User: The target is a DsrE family protein from Actinomycetes: MAHTAHGTPRTAVLFALFGAPHQNDMLLSALRLAQAVLDRGARVAFWTCGDSTHLTRTGVGGELPRNYADWDRAYPSTARVIGDLMADHPGLIDWYVCHFCAEARGAADQIPEVRTRQPFLFMNHVRAADQALVMGRF

The starting binder is a nanobody, numbered sequentially along its chain: QLQLVESGGGLVQAGGSMRLSCAASGFITNYAMGWHRQAPGKQRELVAKIVGIYEVYDDSVKGRFTISRDNTKNTVYLQMNSLKVEDTAVYYCAARSMIPFVLEEYWGQGTQVTVSS

Backbone model:
Amino acid sequence: MAHTAHGTPRTAVLFALFGAPHQNDMLLSALRLAQAVLDRGARVAFWTCGDSTHLTRTGVGGELPRNYADWDRAYPSTARVIGDLMADHPGLIDWYVCHFCAEARGAADQIPEVRTRQPFLFMNHVRAADQALVMGRF
Amino acid sequence: QLQLVESGGGLVQAGGSMRLSCAASGFITNYAMGWHRQAPGKQRELVAKIVGIYEVYDDSVKGRFTISRDNTKNTVYLQMNSLKVEDTAVYYCAARSMIPFVLEEYWGQGTQVTVSS
Repeated sequence: MAHTAHGTPRTAVLFALFGAPHQNDMLLSALRLAQAVLDRGARVAFWTCGDSTHLTRTGVGGELPRNYADWDRAYPSTARVIGDLMADHPGLIDWYVCHFCAEARGAADQIPEVRTRQPFLFMNHVRAADQALVMGRF
Repeated sequence: QLQLVESGGGLVQAGGSMRLSCAASGFITNYAMGWHRQAPGKQRELVAKIVGIYEVYDDSVKGRFTISRDNTKNTVYLQMNSLKVEDTAVYYCAARSMIPFVLEEYWGQGTQVTVSS
């Protein structure tokens, strides 16, 4: 696995997710695009900031906003969905959580699959990616 | 709804080989397909799964077992080589939707694999 000079693993795409964690369209789109990149045999990374740090918490089977098109369907928590995706692709998905944002929002209880990083390291992850996609509710 | 039917189990001597098949009632291309096993008195555990182009194996079977699938036949296989007595279990085929946030999971009824010393 290729790395930058500072040991950050290289990826094809970095998905930087910011803002409200309960927008199904944003997260679903990011995960579907990540699946497409993975299907080409490439690695991906995620970086969550702000309220998106809640996506991967251990302590909550979070309720998802109801999907207009699938009103009657039950949905798993975001942490479960993300954990399953990572388990399906061992070593191919790096998921980073901004430490500062998680602490400030009471989201320190993260699933063991993710890594907490100080925000000043964000640019190292951008440099390690061929492309960076910034997605969020601003 | 997807129905899964396992076949190919039976009795085999240690060191031997066996191939399990799992026939699905519909297209399997949108599912992560897998094999789990349950030995007497133990919890069901993942053996192998195939997700898109990726194969994932439990450490206890790496190098001995191979999962594969034939999408045109809607069938998943588990080739088991160098079998050990501890591989004795009921083997279950499973399918899980790869679509994010969709809770679809289907299981077969299982096929017994018994490895004699």

Reply: All structures and binding changes here are computed predictions, not measurements.

User: The binder's Tyr54 hydrogen-bonds to the backbone of target Leu38 and rests against Leu38, His89 and Leu92. Its Phe101 sits on target Leu27, Thr78 and Val81. Would Y54F with F101M be a step backward?

Reply: Yes, predicted binding worsens sharply, and the design cannot be placed reliably. Losing a hydroxyl at one site or a ring at the other could be responsible.

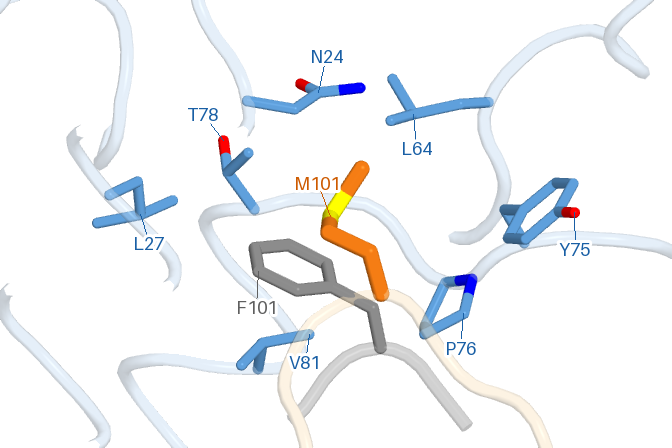
F101M, with the old side chain gray, the new one orange, and target residues including Leu27, Thr78 and Val81 blue. In every panel, a dashed line is a polar contact in that particular model; a bond that most other predictions lack is treated as absent in the text.

User: Explain what Y54F does when paired with I99E, which replaces a binder isoleucine that grazes target Arg32.

Reply: It impairs predicted binding and leaves the new contacts uncertain. Glutamate might seem a natural partner for that arginine, but the pair brings no net benefit. The start remains the incumbent.

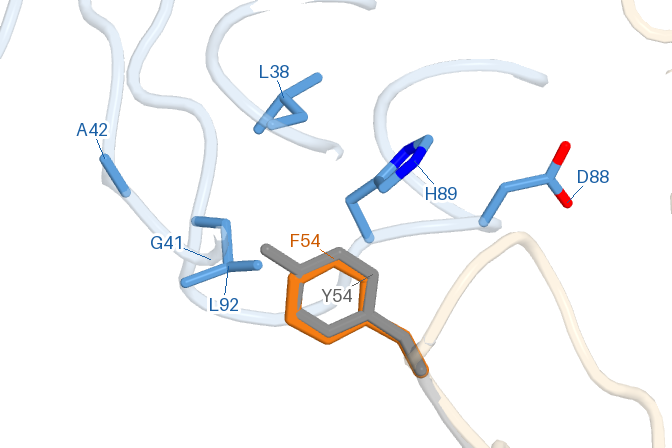
Y54F beside target Leu38, His89 and Leu92.

User: Binder Val51 touches target Asp88, and the backbone of binder Met98 hydrogen-bonds to target Gln35. Does V51A with M98R reduce binding?

Reply: No, predicted binding increases, making this design the incumbent. Ala51 still touches target Asp88, while Arg98 keeps the backbone bond and adds a salt bridge to target Asp39. Binder Pro100 loses contact with target Gln35. The new charge pair is a plausible reason for the gain, though the smaller alanine may also contribute.

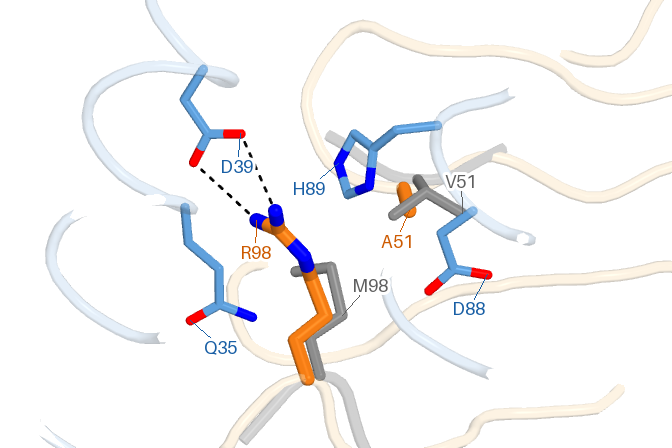
M98R and V51A with target Gln35, Asp39, Asp88 and His89.

User: Binder Arg96 forms a salt bridge with target Asp88, and binder Phe101 now lies against target Leu27, Leu28, Thr78 and Val81. Would R96K with F101Y hurt the grip?

Reply: Yes, it is expected to weaken. Lys96 finds no stable partner, perhaps because lysine has less reach. Tyr101 leaves the leucines, touching target Pro76 and Val81 and hydrogen-bonding to the Thr78 backbone. Binder Leu103 gains contact with target Arg73, but these additions apparently do not cover the losses.

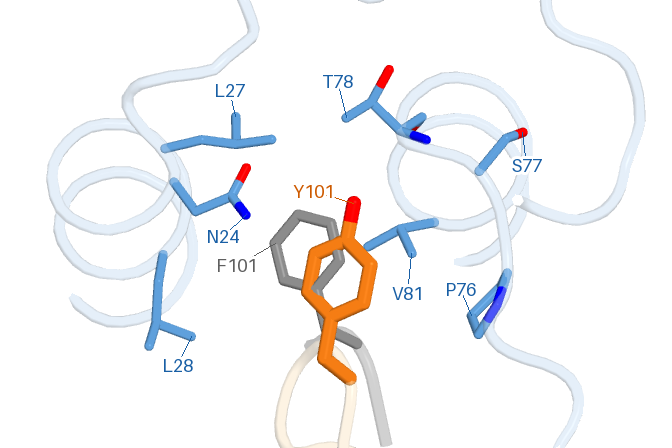
F101Y among target Leu27, Leu28, Pro76, Thr78 and Val81.

User: What does R98E do to affinity, given that this arginine bonds with target Gln35 and Asp39?

Reply: It greatly reduces predicted affinity. No dependable pose emerges, but glutamate would put a negative charge near target Asp39, probably turning attraction into repulsion.

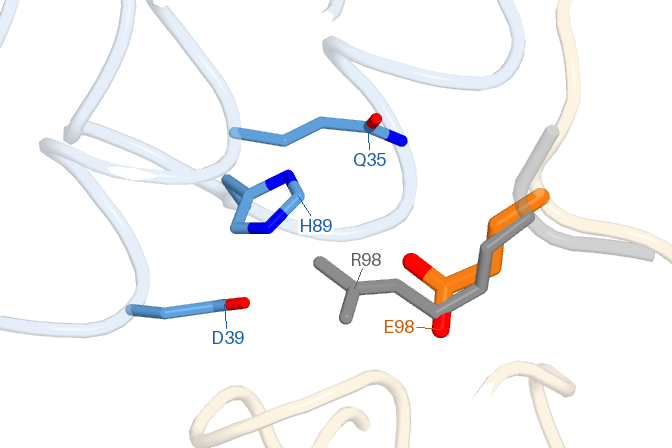
R98E laid onto the incumbent's pose, near target Gln35 and Asp39.

User: Binder Ala32 only brushes target Asp88, while binder Lys49 presses against it and forms a salt bridge. Would A32D with K49L be a step backward?

Reply: Yes, a long one in predicted binding, with the pose unresolved. The pair removes a positive charge and adds a negative one beside the same target carboxylate, so either replacement could hurt.

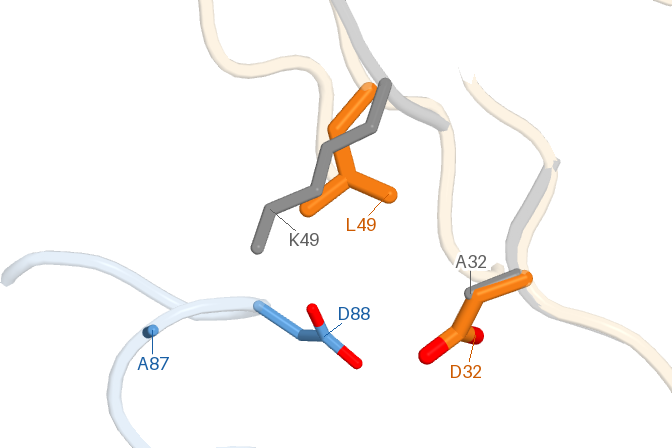
K49L and A32D laid onto the incumbent's pose, beside target Ala87 and Asp88.

User: Explain what K49F with G52R does. It replaces that same lysine and a binder glycine that just reaches target Asp39.

Reply: It severely impairs modelled binding, and the contacts cannot be trusted. Phenylalanine cannot form the salt bridge to target Asp88, and arginine may not fit where glycine sits. Both designs lacking Lys49 fare badly, though neither isolates its role.

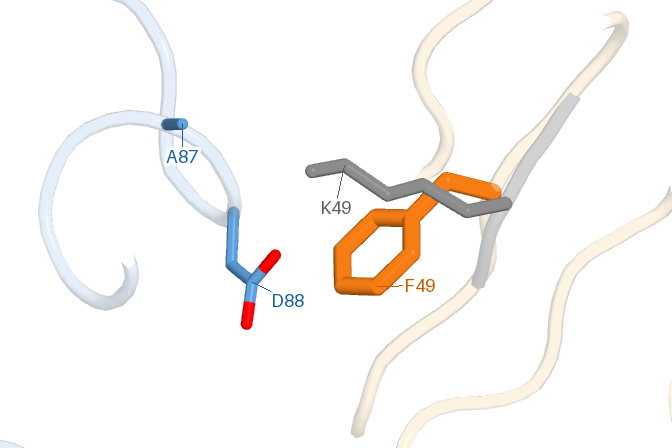
K49F overlaid on the incumbent's pose, next to target Ala87 and Asp88.

User: Does F101Y alone, altering the ring that meets target Leu27, Leu28, Thr78 and Val81, reduce binding?

Reply: Yes, predicted binding falls, even with binder Arg96 intact. The geometry is uncertain, but the only addition is a hydroxyl, which suggests that this largely nonpolar patch prefers a plain ring.

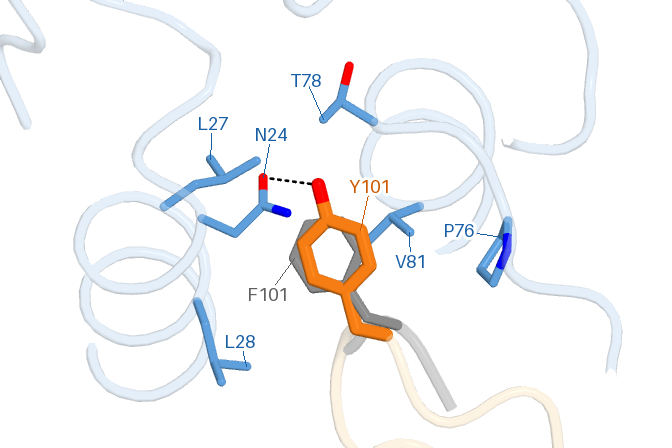
F101Y with target Leu27, Leu28, Thr78 and Val81.

User: Binder Tyr54 still meets target Leu38, His89 and Leu92, and binder Pro100 nestles against target Leu28, Leu31 and Arg32. Would Y54N with P100L hurt the grip?

Reply: Yes, the modelled grip weakens, without a clear placement. Proline's compact, rigid ring may shape CDR3 against the target helix, but its loss cannot be separated from the tyrosine's.

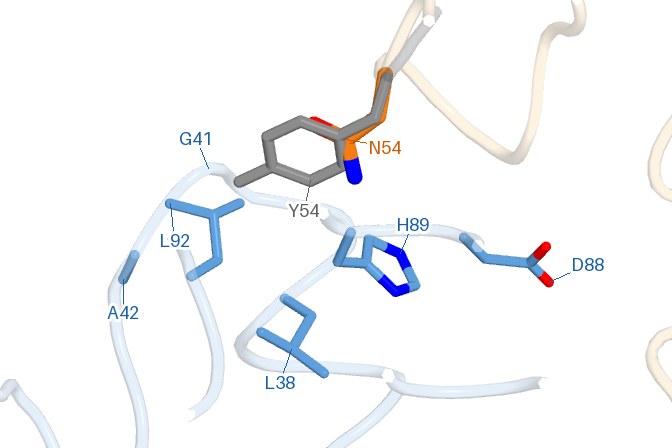
Y54N near target Leu38, His89 and Leu92.

User: What does Y54F with R96Y do to affinity? The old residues bond to the target's Leu38 backbone and Asp88, respectively.

Reply: It lowers predicted affinity, and the arrangement is unclear. Each replacement removes a bonding group, the hydroxyl or the positive charge, and either loss could explain the decline.

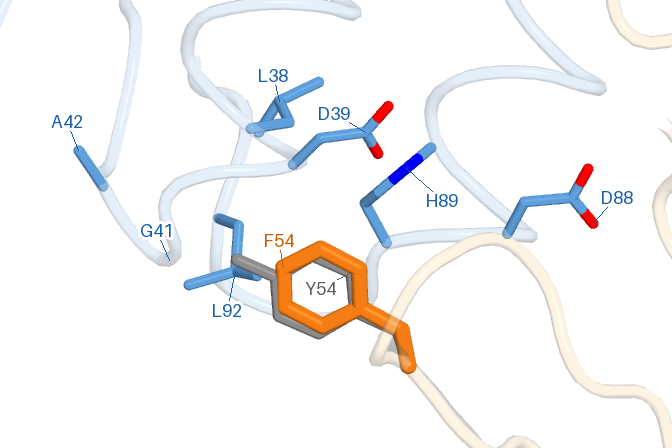
Y54F with target Leu38, Asp39, His89 and Leu92.

User: Would A32V, enlarging the CDR1 alanine that skims target Asp88, be a step backward?

Reply: No, it is a predicted step forward, and it joins V51A and M98R in the incumbent. Valine still only skims Asp88, and binder Lys49 keeps its salt bridge but loses its close packing there. The contacts do not explain the gain.

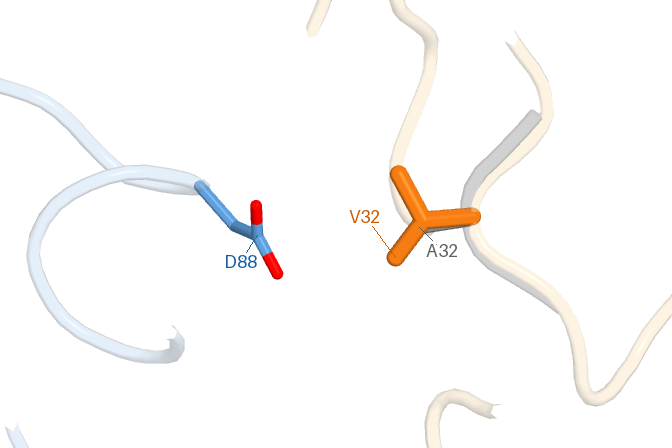
A32V beside target Asp88.

User: Explain what Y54N with L103G does. Binder Tyr54 contacts target Leu38, His89 and Leu92, while binder Leu103 leans on target Ala74 and Pro76.

Reply: It enhances predicted binding, and both replacements enter the incumbent. Asn54 touches and hydrogen-bonds to target His89, while Gly103 hardly reaches target Pro76. Binder Val32 and Arg98 now settle against target Asp88 and Gln35, respectively. The new bond or a more flexible CDR3 may help. Since Y54N also appears in the weaker design with P100L, it cannot take the credit by itself.

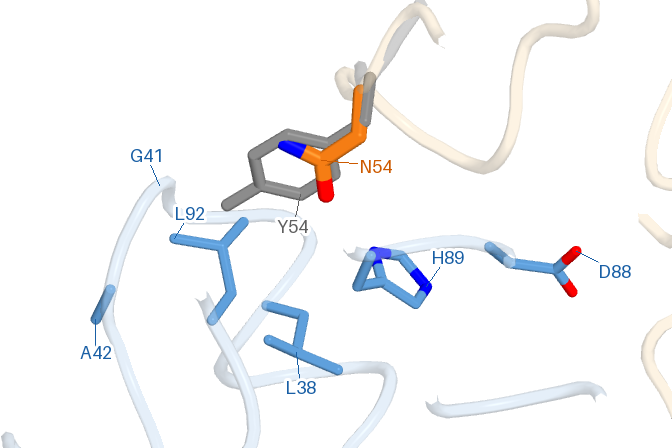
Y54N among target Leu38, Asp88, His89 and Leu92.

User: Does R98L reduce binding? The arginine now lies along target Gln35, bonds to it through its backbone, and pairs with target Asp39.

Reply: Yes, computed binding drops steeply, with no convincing pose. Leucine could still offer the backbone bond but not the salt bridge, which points to the arginine side chain as important.

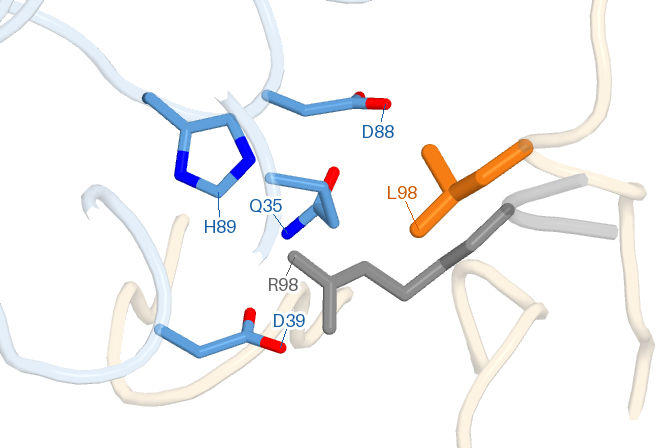
R98L near target Gln35 and Asp39.

User: Would R98Y with F101E hurt the grip? It replaces that arginine and the binder ring resting on target Leu27, Thr78 and Val81.

Reply: Yes, predicted binding is far weaker, and the binder shifts. Tyr98 touches target Gln35, Val81, Asp84, Leu85, Asp88 and His89, hydrogen-bonding to Asp88, while Glu101 merely grazes target Asn24 and Tyr75. Binder Asn54 leaves target His89 for Pro90 and the Asp88 backbone. These contacts probably cannot make up for a lost salt bridge and a vacated nonpolar patch.

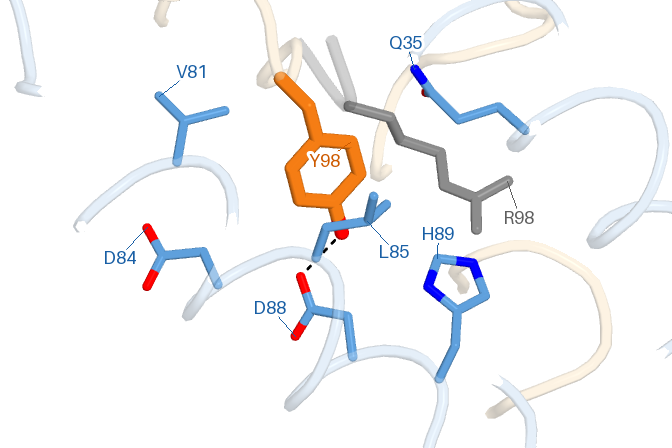
R98Y, with the old binder laid onto the new pose, near target Gln35, Asp84, Asp88 and His89.

User: Binder Ala51 sits against target Asp88. What does A51L do to affinity?

Reply: It reduces predicted affinity greatly. Leucine reaches target His89 as well as Asp88, while binder Asn54 loses its packing on His89. The larger side chain probably crowds its CDR2 neighbour.

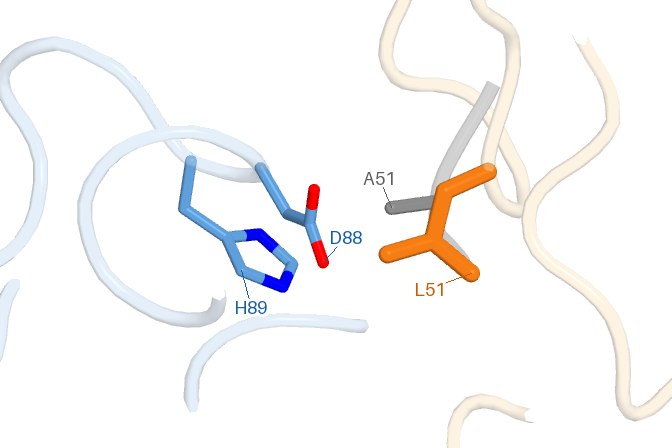
A51L against target Asp88 and His89.

User: Which design is best overall, and what does this target want from a binder?

Reply: The best carries A32V, V51A, Y54N, M98R and L103G: QLQLVESGGGLVQAGGSMRLSCAASGFITNYVMGWHRQAPGKQRELVAKIAGINEVYDDSVKGRFTISRDNTKNTVYLQMNSLKVEDTAVYYCAARSRIPFVGEEYWGQGTQVTVSS

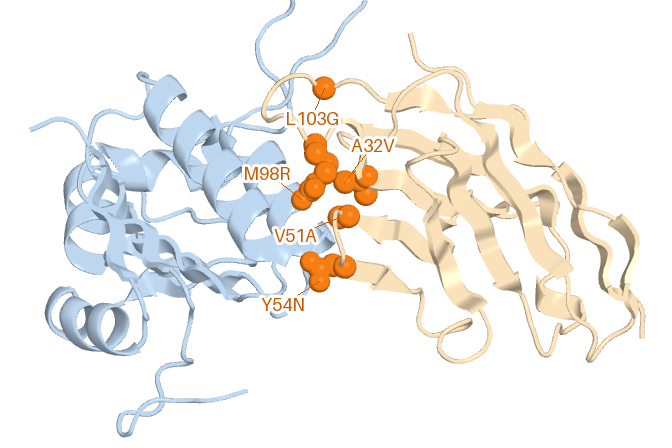
The final complex, with the target pale blue, the binder pale orange, and side chains that differ from the start as orange spheres.

Its predicted binding is far better than the start's, with moderate confidence in the interface.

The predictions favor positive side chains facing the target's acidic helix residues: binder Arg98 at Asp39, and probably binder Lys49 and Arg96 at Asp88. They also favor nonpolar rings, with binder Phe101 on target Leu27, Thr78 and Val81 and, less certainly, binder Pro100 on target Leu28, Leu31 and Arg32. Elsewhere in the binder they prefer valine at 32, a small residue at 51, and Asn54 together with Gly103. Binder Val102 and Glu104 engage target Arg73 through a backbone hydrogen bond and a salt bridge, though no replacement tests them.

They disfavor glutamate or leucine at binder position 98, leucine's bulk at 51 and an added hydroxyl at 101. Paired replacements also argue against removing positive charge or adding negative charge near target Asp88.